# Designing a minibinder against a bacterial DNA-binding protein

The target is a bacterial DNA-binding protein.

Target sequence: MDKRKEEANRWLRQAENDLKTAGDMVEKENYNWACFVCQQAAEKALKSVYILRAESSEPVHSLFYLLRGDTKKGLKGIPELQNMTREAQELDKVYIPTRYPNGIPAGIPSEFYTKEDGEKCLRMARKIVGAVKKLF

Starting binder sequence: SEEEERQRKIEELKERIDRQFEKQSKNMDDYYEKYGLEDNDDLMEFLSGGEASEEAIEEFERHMQEFAEALSRLYEKLNKLL

A model of the two together, with the target as the first chain:
């Protein structure tokens, strides 16, 4: 029990660190990476609730499914956060499937995402992470 | 009944969403293999470090754009039923 709560808190702290990194990337005009890190932050925050509640999230990466739940996937969801379905859906769109997750990567100079995209992703991720913190 | 039909449509849309995630995973796995990338750090260095050709960058952007557009259409339909 104490070990589970400690693990959930570690995941939430990682999400908060990712948000700080994403904010730094937006300030440095690295909007492509900022969007990816925002999605990662939200995913870690939502998974921290599953850990806190002793529920399986399995290898699900969709924020929509983590938030809303799904019987076939064995996901109970997070009923308290249902008002954030749109934010979860939007961040799903910037998800980059990874083969082997690693530390913080270098910036992206390409113009794939704009400043508006980066700022929007940051606002949405901050909203989700902030709401998760209230459940602790 | 109308409720049974609504639930059937929701499940069909969810299956399409799942296939989009699976397709994107395959597309990116193929992309990683094609350019010798092992992880997201390699991907970001490849795209940012001047190693990627215009064609490679456009290919990555196309995968991301197509995924985002497909999800947008599916989530719009799903949200009308939720």

All structures and effects described here are computed predictions, with nothing measured in the lab.

Step 1. The binder swap F67Q is predicted to impair binding relative to the parent, meaning the best design so far, here the starting sequence. F67, in helix 3, rests against target K93, whereas glutamine only grazes target D92 and K93. The ring probably covers the hydrocarbon part of the lysine better than a polar amide can. A hydrogen bond from binder N40 to target T98 also disappears, and the swap is dropped.

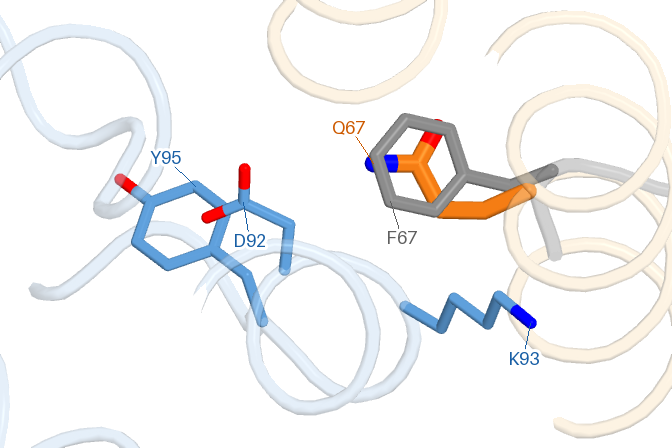
F67Q beside target D92, K93 and Y95, with the old side chain in gray, the new one in orange and target residues in blue. The close-ups each come from a single predicted structure, whose polar contacts are dashed; the text goes by what most predictions agree on, which may be fewer bonds.

Step 2. With Y75T, predicted affinity is far lower. In the parent, this helix 3 tyrosine lies against target F64 and Q89 and hydrogen bonds to target D92. The variant cannot be placed reliably on the target. Threonine keeps a hydroxyl, but it is probably too short to reach the aspartate and has no ring to fill the space. Y75 stays.

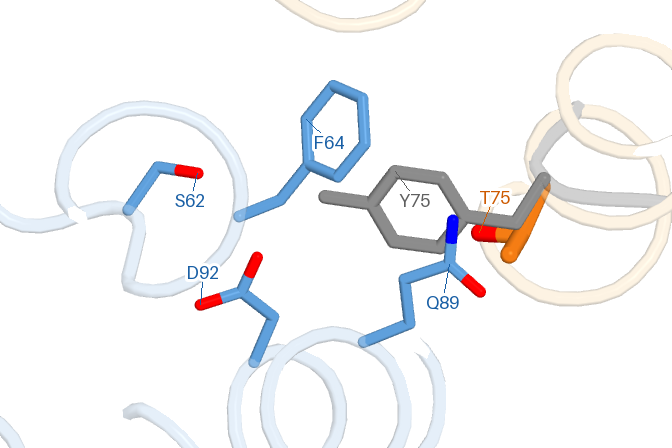
Y75T laid onto the parent's pose, with target S62, F64, Q89 and D92.

Step 3. L78A underperforms badly in silico. L78, near the end of helix 3, makes a hydrophobic contact with target F64, and with alanine there is no dependable model of the complex. Alanine generally suits helices, so lost nonpolar bulk against the ring is a likelier cause than a weakened helix. The leucine is retained.

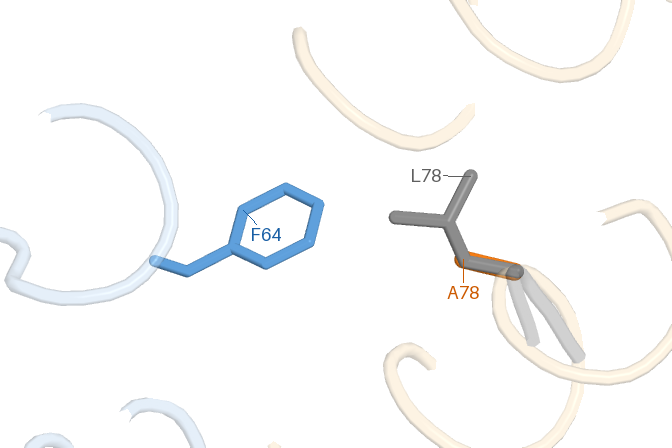
L78A superimposed on the parent's pose next to target F64.

Step 4. D18E is predicted to diminish binding sharply and is discarded. Binder D18, in helix 1, touches and hydrogen bonds to target Y65 while forming a salt bridge with target K73. Glutamate keeps only the salt bridge. Binder I17, S48 and A68 also lose contact with target Y65, I108 and K93, respectively, although binder L82 gains target R68. Since the charge is unchanged, the shorter reach of aspartate appears to be what suits Y65.

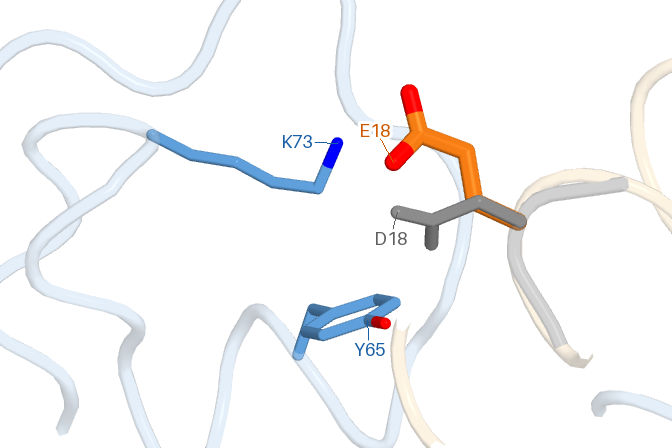
D18E with target Y65 and K73.

Step 5. For E33D+L78K, predicted affinity falls far below the parent's, and neither swap is kept. Binder E33, in helix 1, only brushes target R99, while L78 covers target F64. The variant has no trustworthy placement. A charge beside that ring is a plausible cause, in line with step 3, but neither swap is tested alone.

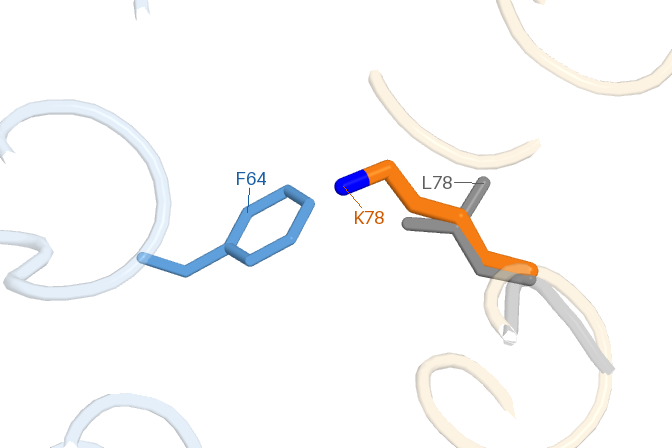
L78K laid onto the parent's pose beside target F64.

Step 6. F67Q+S72V is predicted to impair binding severely, so the parent stands. Both helix 3 positions engage target K93 in the parent, F67 through its ring and S72 through a hydrogen bond. The variant's pose is uncertain. Because the loss exceeds that of F67Q alone, valine seems to add a cost in this combination, perhaps because its side chain cannot accept a hydrogen bond from the lysine.

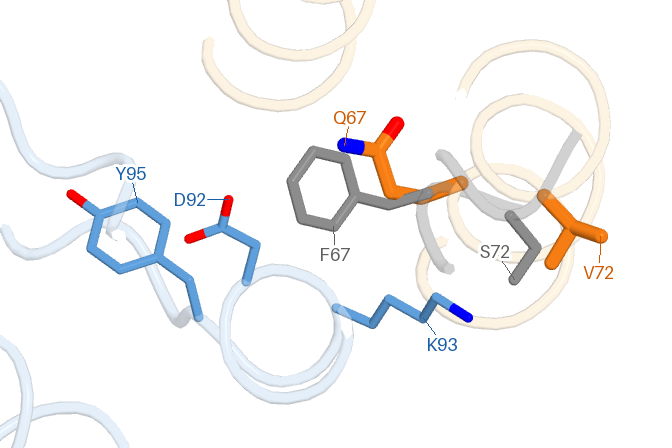
F67Q+S72V overlaid on the parent's pose, with target D92, K93 and Y95.

Step 7. N79R underperforms the parent by a wide margin in silico. N79, in helix 3, hydrogen bonds to target Q89. The variant is modelled in a different pose, where the arginine makes only glancing contact with the target's Q14 and D18. A long, charged side chain may not fit where the short amide does, though the new contacts do not explain why the binder moves. N79 stays.

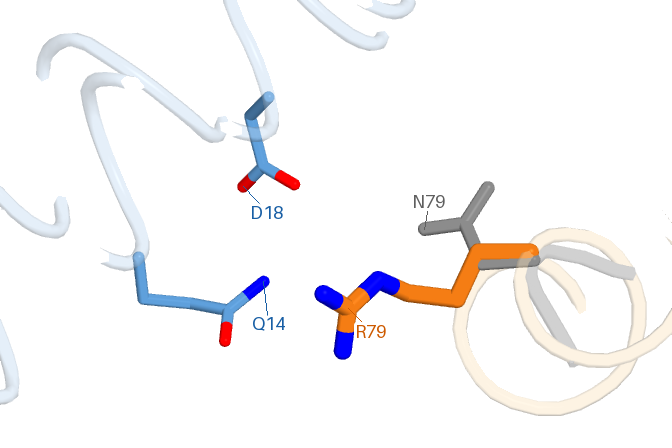
N79R near target Q14 and D18, with the parent laid onto the new pose.

Step 8. Predicted affinity is much lower with D18I, and the swap is set aside. No reliable pose emerges. The isoleucine side chain can supply neither the hydrogen bond to target Y65 nor the salt bridge to target K73. Together with step 4, this suggests that the position needs a polar group at a particular distance, which hydrophobic bulk cannot replace.

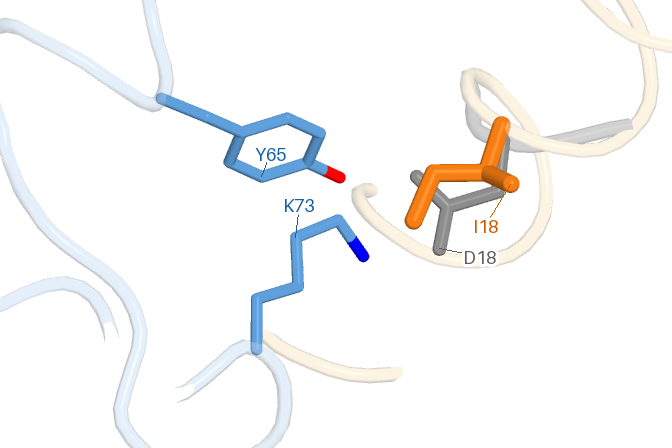
D18I placed on the parent's pose, with target Y65 and K73.

Step 9. S72D leaves predicted binding about the same. The hydrogen bond from binder S72 to target K93 becomes a salt bridge, but the new carboxylate also sits near the negatively charged target E90, so attraction and repulsion may cancel. Binder N40 loses its hydrogen bond to target T98 as well. The parent keeps its serine.

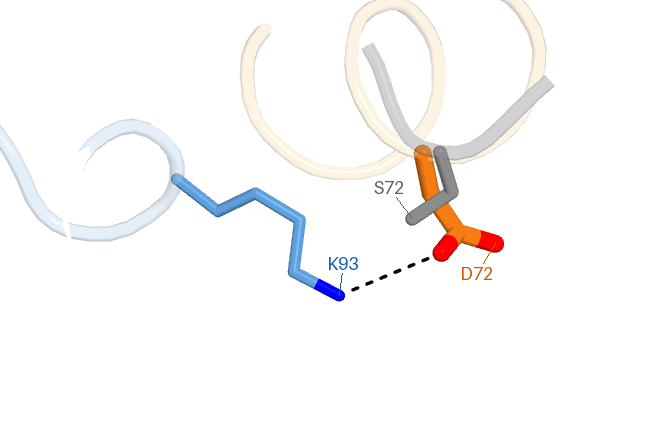
S72D beside target K93.

Step 10. A68E+S72D is predicted to diminish binding and is not kept. In helix 3, E68 lies against target K93 as the alanine does, and D72 again forms a salt bridge with that lysine. Binder Y75 and N79 gain packing against target D92 and R86, while binder N40 and S48 lose their links to target T98 and I108. As S72D alone is neutral, A68E is the likely burden here, possibly by crowding negative charge near the target's acidic residues.

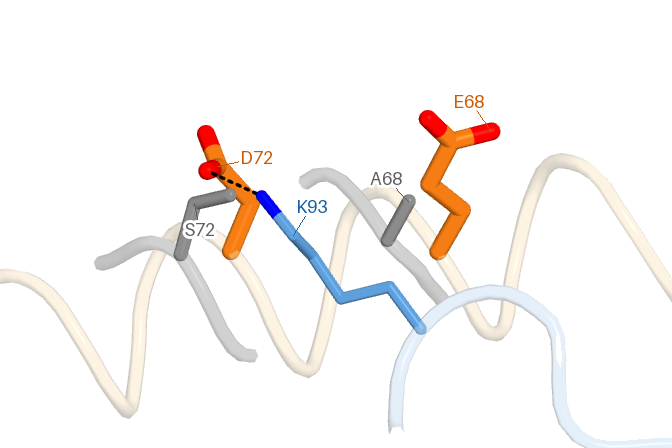
A68E+S72D with target K93.

Step 11. D18M+F67R underperforms heavily in silico, leaving the parent in place. The complex cannot be modelled with confidence. Methionine removes the carboxylate that engages target Y65 and K73, and arginine would bring a positive charge beside target K93. Either could be responsible, since both binder positions are sensitive to single swaps.

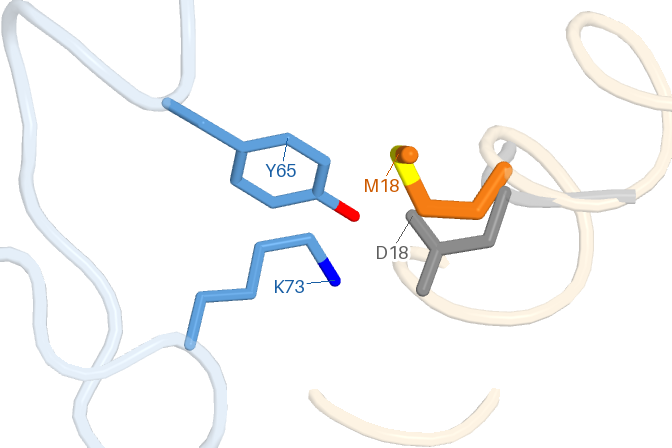
D18M laid onto the parent's pose, with target Y65 and K73.

Step 12. S25D is predicted to improve binding. S25, in helix 1, only skims target P97, whereas aspartate sits against that proline and hydrogen bonds to target Y95. Nearby, binder Q24 gains packing against Y95 and a hydrogen bond to its backbone, and binder M28 reaches target I96. The bond from binder N40 to target T98 is lost. The carboxylate probably helps seat helix 1 along this target loop, and the variant becomes the parent.

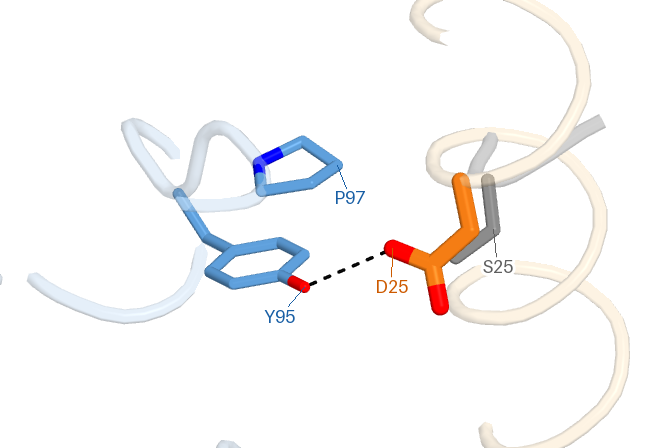
S25D with target Y95 and P97.

Step 13. M28Q+L43F outperforms the new parent in silico. In helix 1, Q28 keeps the methionine's contact with target P97, gives up I96 and adds a hydrogen bond to T98. In helix 2, F43 stays against target W33 and trades I96 for T98. Binder L47, S48 and I57 gain contacts with target I108, A106 and P109, respectively, while binder D29 and Y32 let go of target R99. The added hydrogen bond and the aromatic pairing could each help, but their shares cannot be separated. Both swaps join S25D in the parent.

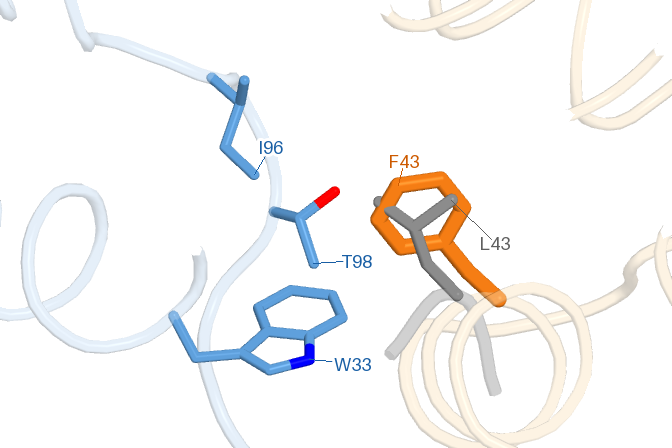
L43F among target W33, I96 and T98.

Step 14. With E61V, predicted affinity is essentially unchanged. E61, in helix 3, hydrogen bonds to target S110 and leans on target F112. Valine preserves only the F112 contact, which suggests that the hydrogen bond is dispensable or that a more hydrophobic contact makes up for it. The swap is not carried forward.

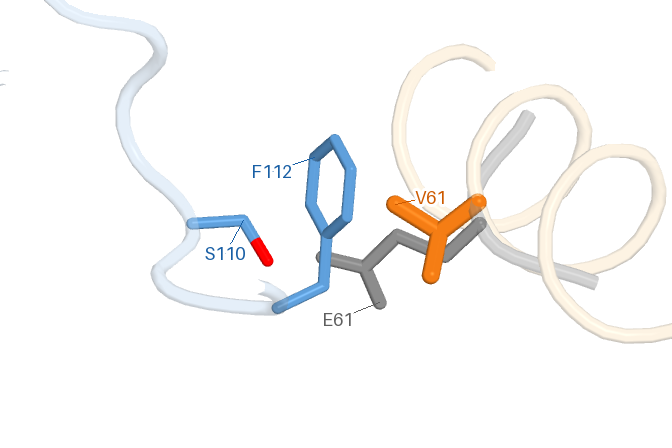
E61V with target S110 and F112.

Step 15. F21Q+F67M is predicted to diminish binding greatly and is dropped. In the parent, F21 of helix 1 nestles against target S62, D92 and Y95, and F67 meets target K93 and Y95. The variant adopts another pose, with Q21 against target F36 and M67 lacking any consistent partner. The rings probably hold helices 1 and 3 around Y95, although this step cannot apportion the loss.

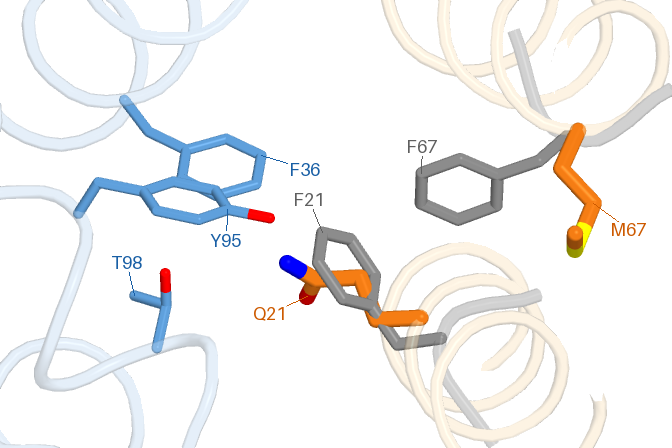
F21Q+F67M with target F36, Y95 and T98, the parent being laid onto the new pose.

Step 16. Y75W+N79E gives far lower predicted affinity, and the parent is retained. The variant finds no convincing pose. Tryptophan is aromatic but bulkier than tyrosine, and it lacks the hydroxyl that can bond to target D92. Glutamate replaces the amide bonded to target Q89 with a longer, charged group. Either change could upset the fit at this end of helix 3.

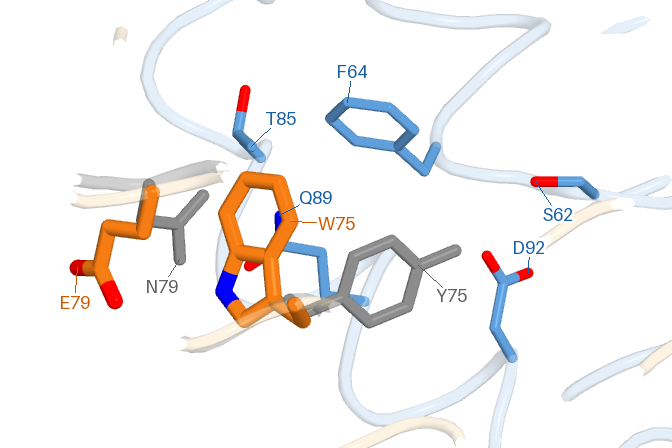
Y75W+N79E overlaid on the parent's pose, with target S62, F64, T85, Q89 and D92.

Step 17. Q24N+F43E underperforms in silico and is not adopted. The shorter N24 loses the hydrogen bond to the backbone of target Y95 and only grazes Y95 and P97. E43 has no stable partner, whereas F43 lies against target W33 and T98. Binder D25 loses its bond to Y95, and binder S48 loses its bond to W33 and its packing against target A106, though binder Y32 regains target R99. Shorter reach and lost aromatic surface may both contribute.

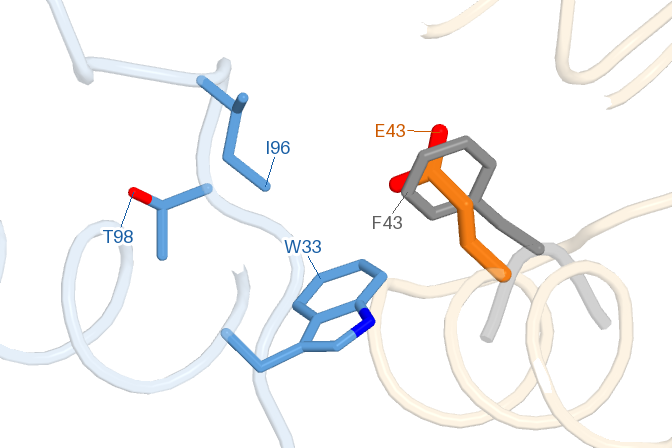
F43E with target W33, I96 and T98.

Step 18. F21L+F67E is predicted to impair binding drastically, so both phenylalanines stay. The variant's position on the target is unresolved. Leucine is hydrophobic but lacks the flat face that F21 presents to target S62, D92 and Y95. Glutamate could in principle pair with target K93, but it removes the other ring and would sit near D92. As in step 15, the individual effects are unknown.

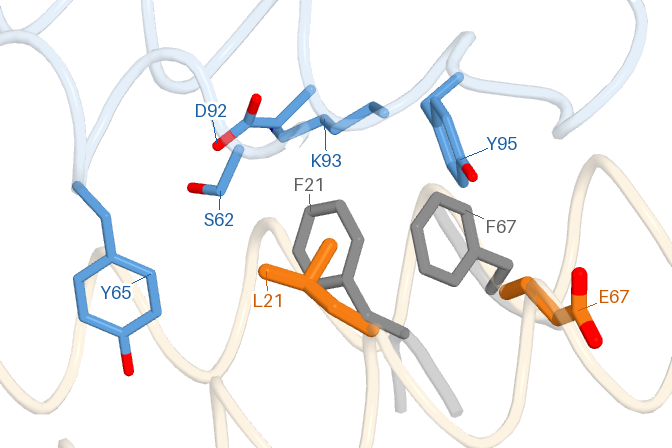
F21L+F67E laid onto the parent's pose, with target S62, Y65, D92, K93 and Y95.

Step 19. Predicted affinity is lower with A68L, and the alanine is kept. In this parent, A68 has only a light contact with target K93, and leucine merely brushes K93 and Y113. Binder Q24, Y32 and F60 gain contacts with target P97, T98 and I108. However, binder I17 leaves target Y65, and binder S48 loses its hydrogen bonds to target W33 and the A106 backbone. The local contacts do not explain the loss, though the extra bulk may shift the binder.

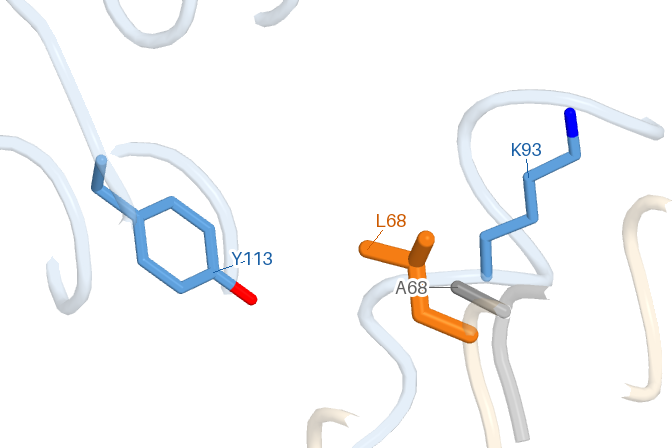
A68L beside target K93 and Y113.

The best design overall is the one from step 13, carrying S25D+M28Q+L43F, and its predicted affinity is far higher than that of the starting binder. Its interface is modelled with confidence.

Final binder sequence: SEEEERQRKIEELKERIDRQFEKQDKNQDDYYEKYGLEDNDDFMEFLSGGEASEEAIEEFERHMQEFAEALSRLYEKLNKLL

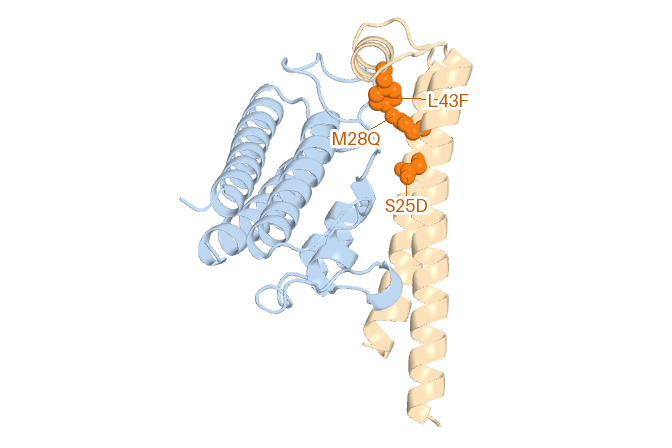
The whole final complex, with the target in pale blue, the binder in pale orange and the side chains of S25D+M28Q+L43F as orange spheres.

Against this target, the predictions favor hydrophobic anchors flanked by polar side chains of closely matched length. Single swaps give the clearest evidence for binder D18 against target Y65 and K73, binder Y75 against target F64, Q89 and D92, binder L78 against target F64, and binder N79 against target Q89. They also favor phenylalanine at binder position 67, beside target K93 and Y95. Binder F21 appears to play a similar part, although it is only ever changed together with F67.

Along the target loop from Y95 to T98, the predictions favor hydrogen bonding partners, most clearly aspartate at binder position 25. Glutamine at 28 and phenylalanine at 43, the latter against target W33, are favored as a pair, and glutamine at 24 is probably worth keeping for its reach to the target backbone. There is some freedom at binder position 61, which accepts glutamate or valine, and at 72, which accepts serine or aspartate as a small polar partner for target K93.

The predictions argue against shrinking binder Y75 or L78, lengthening D18 or making it hydrophobic, putting arginine at 79, and removing the rings that flank target Y95. They also favor leaving binder position 68 small and uncharged.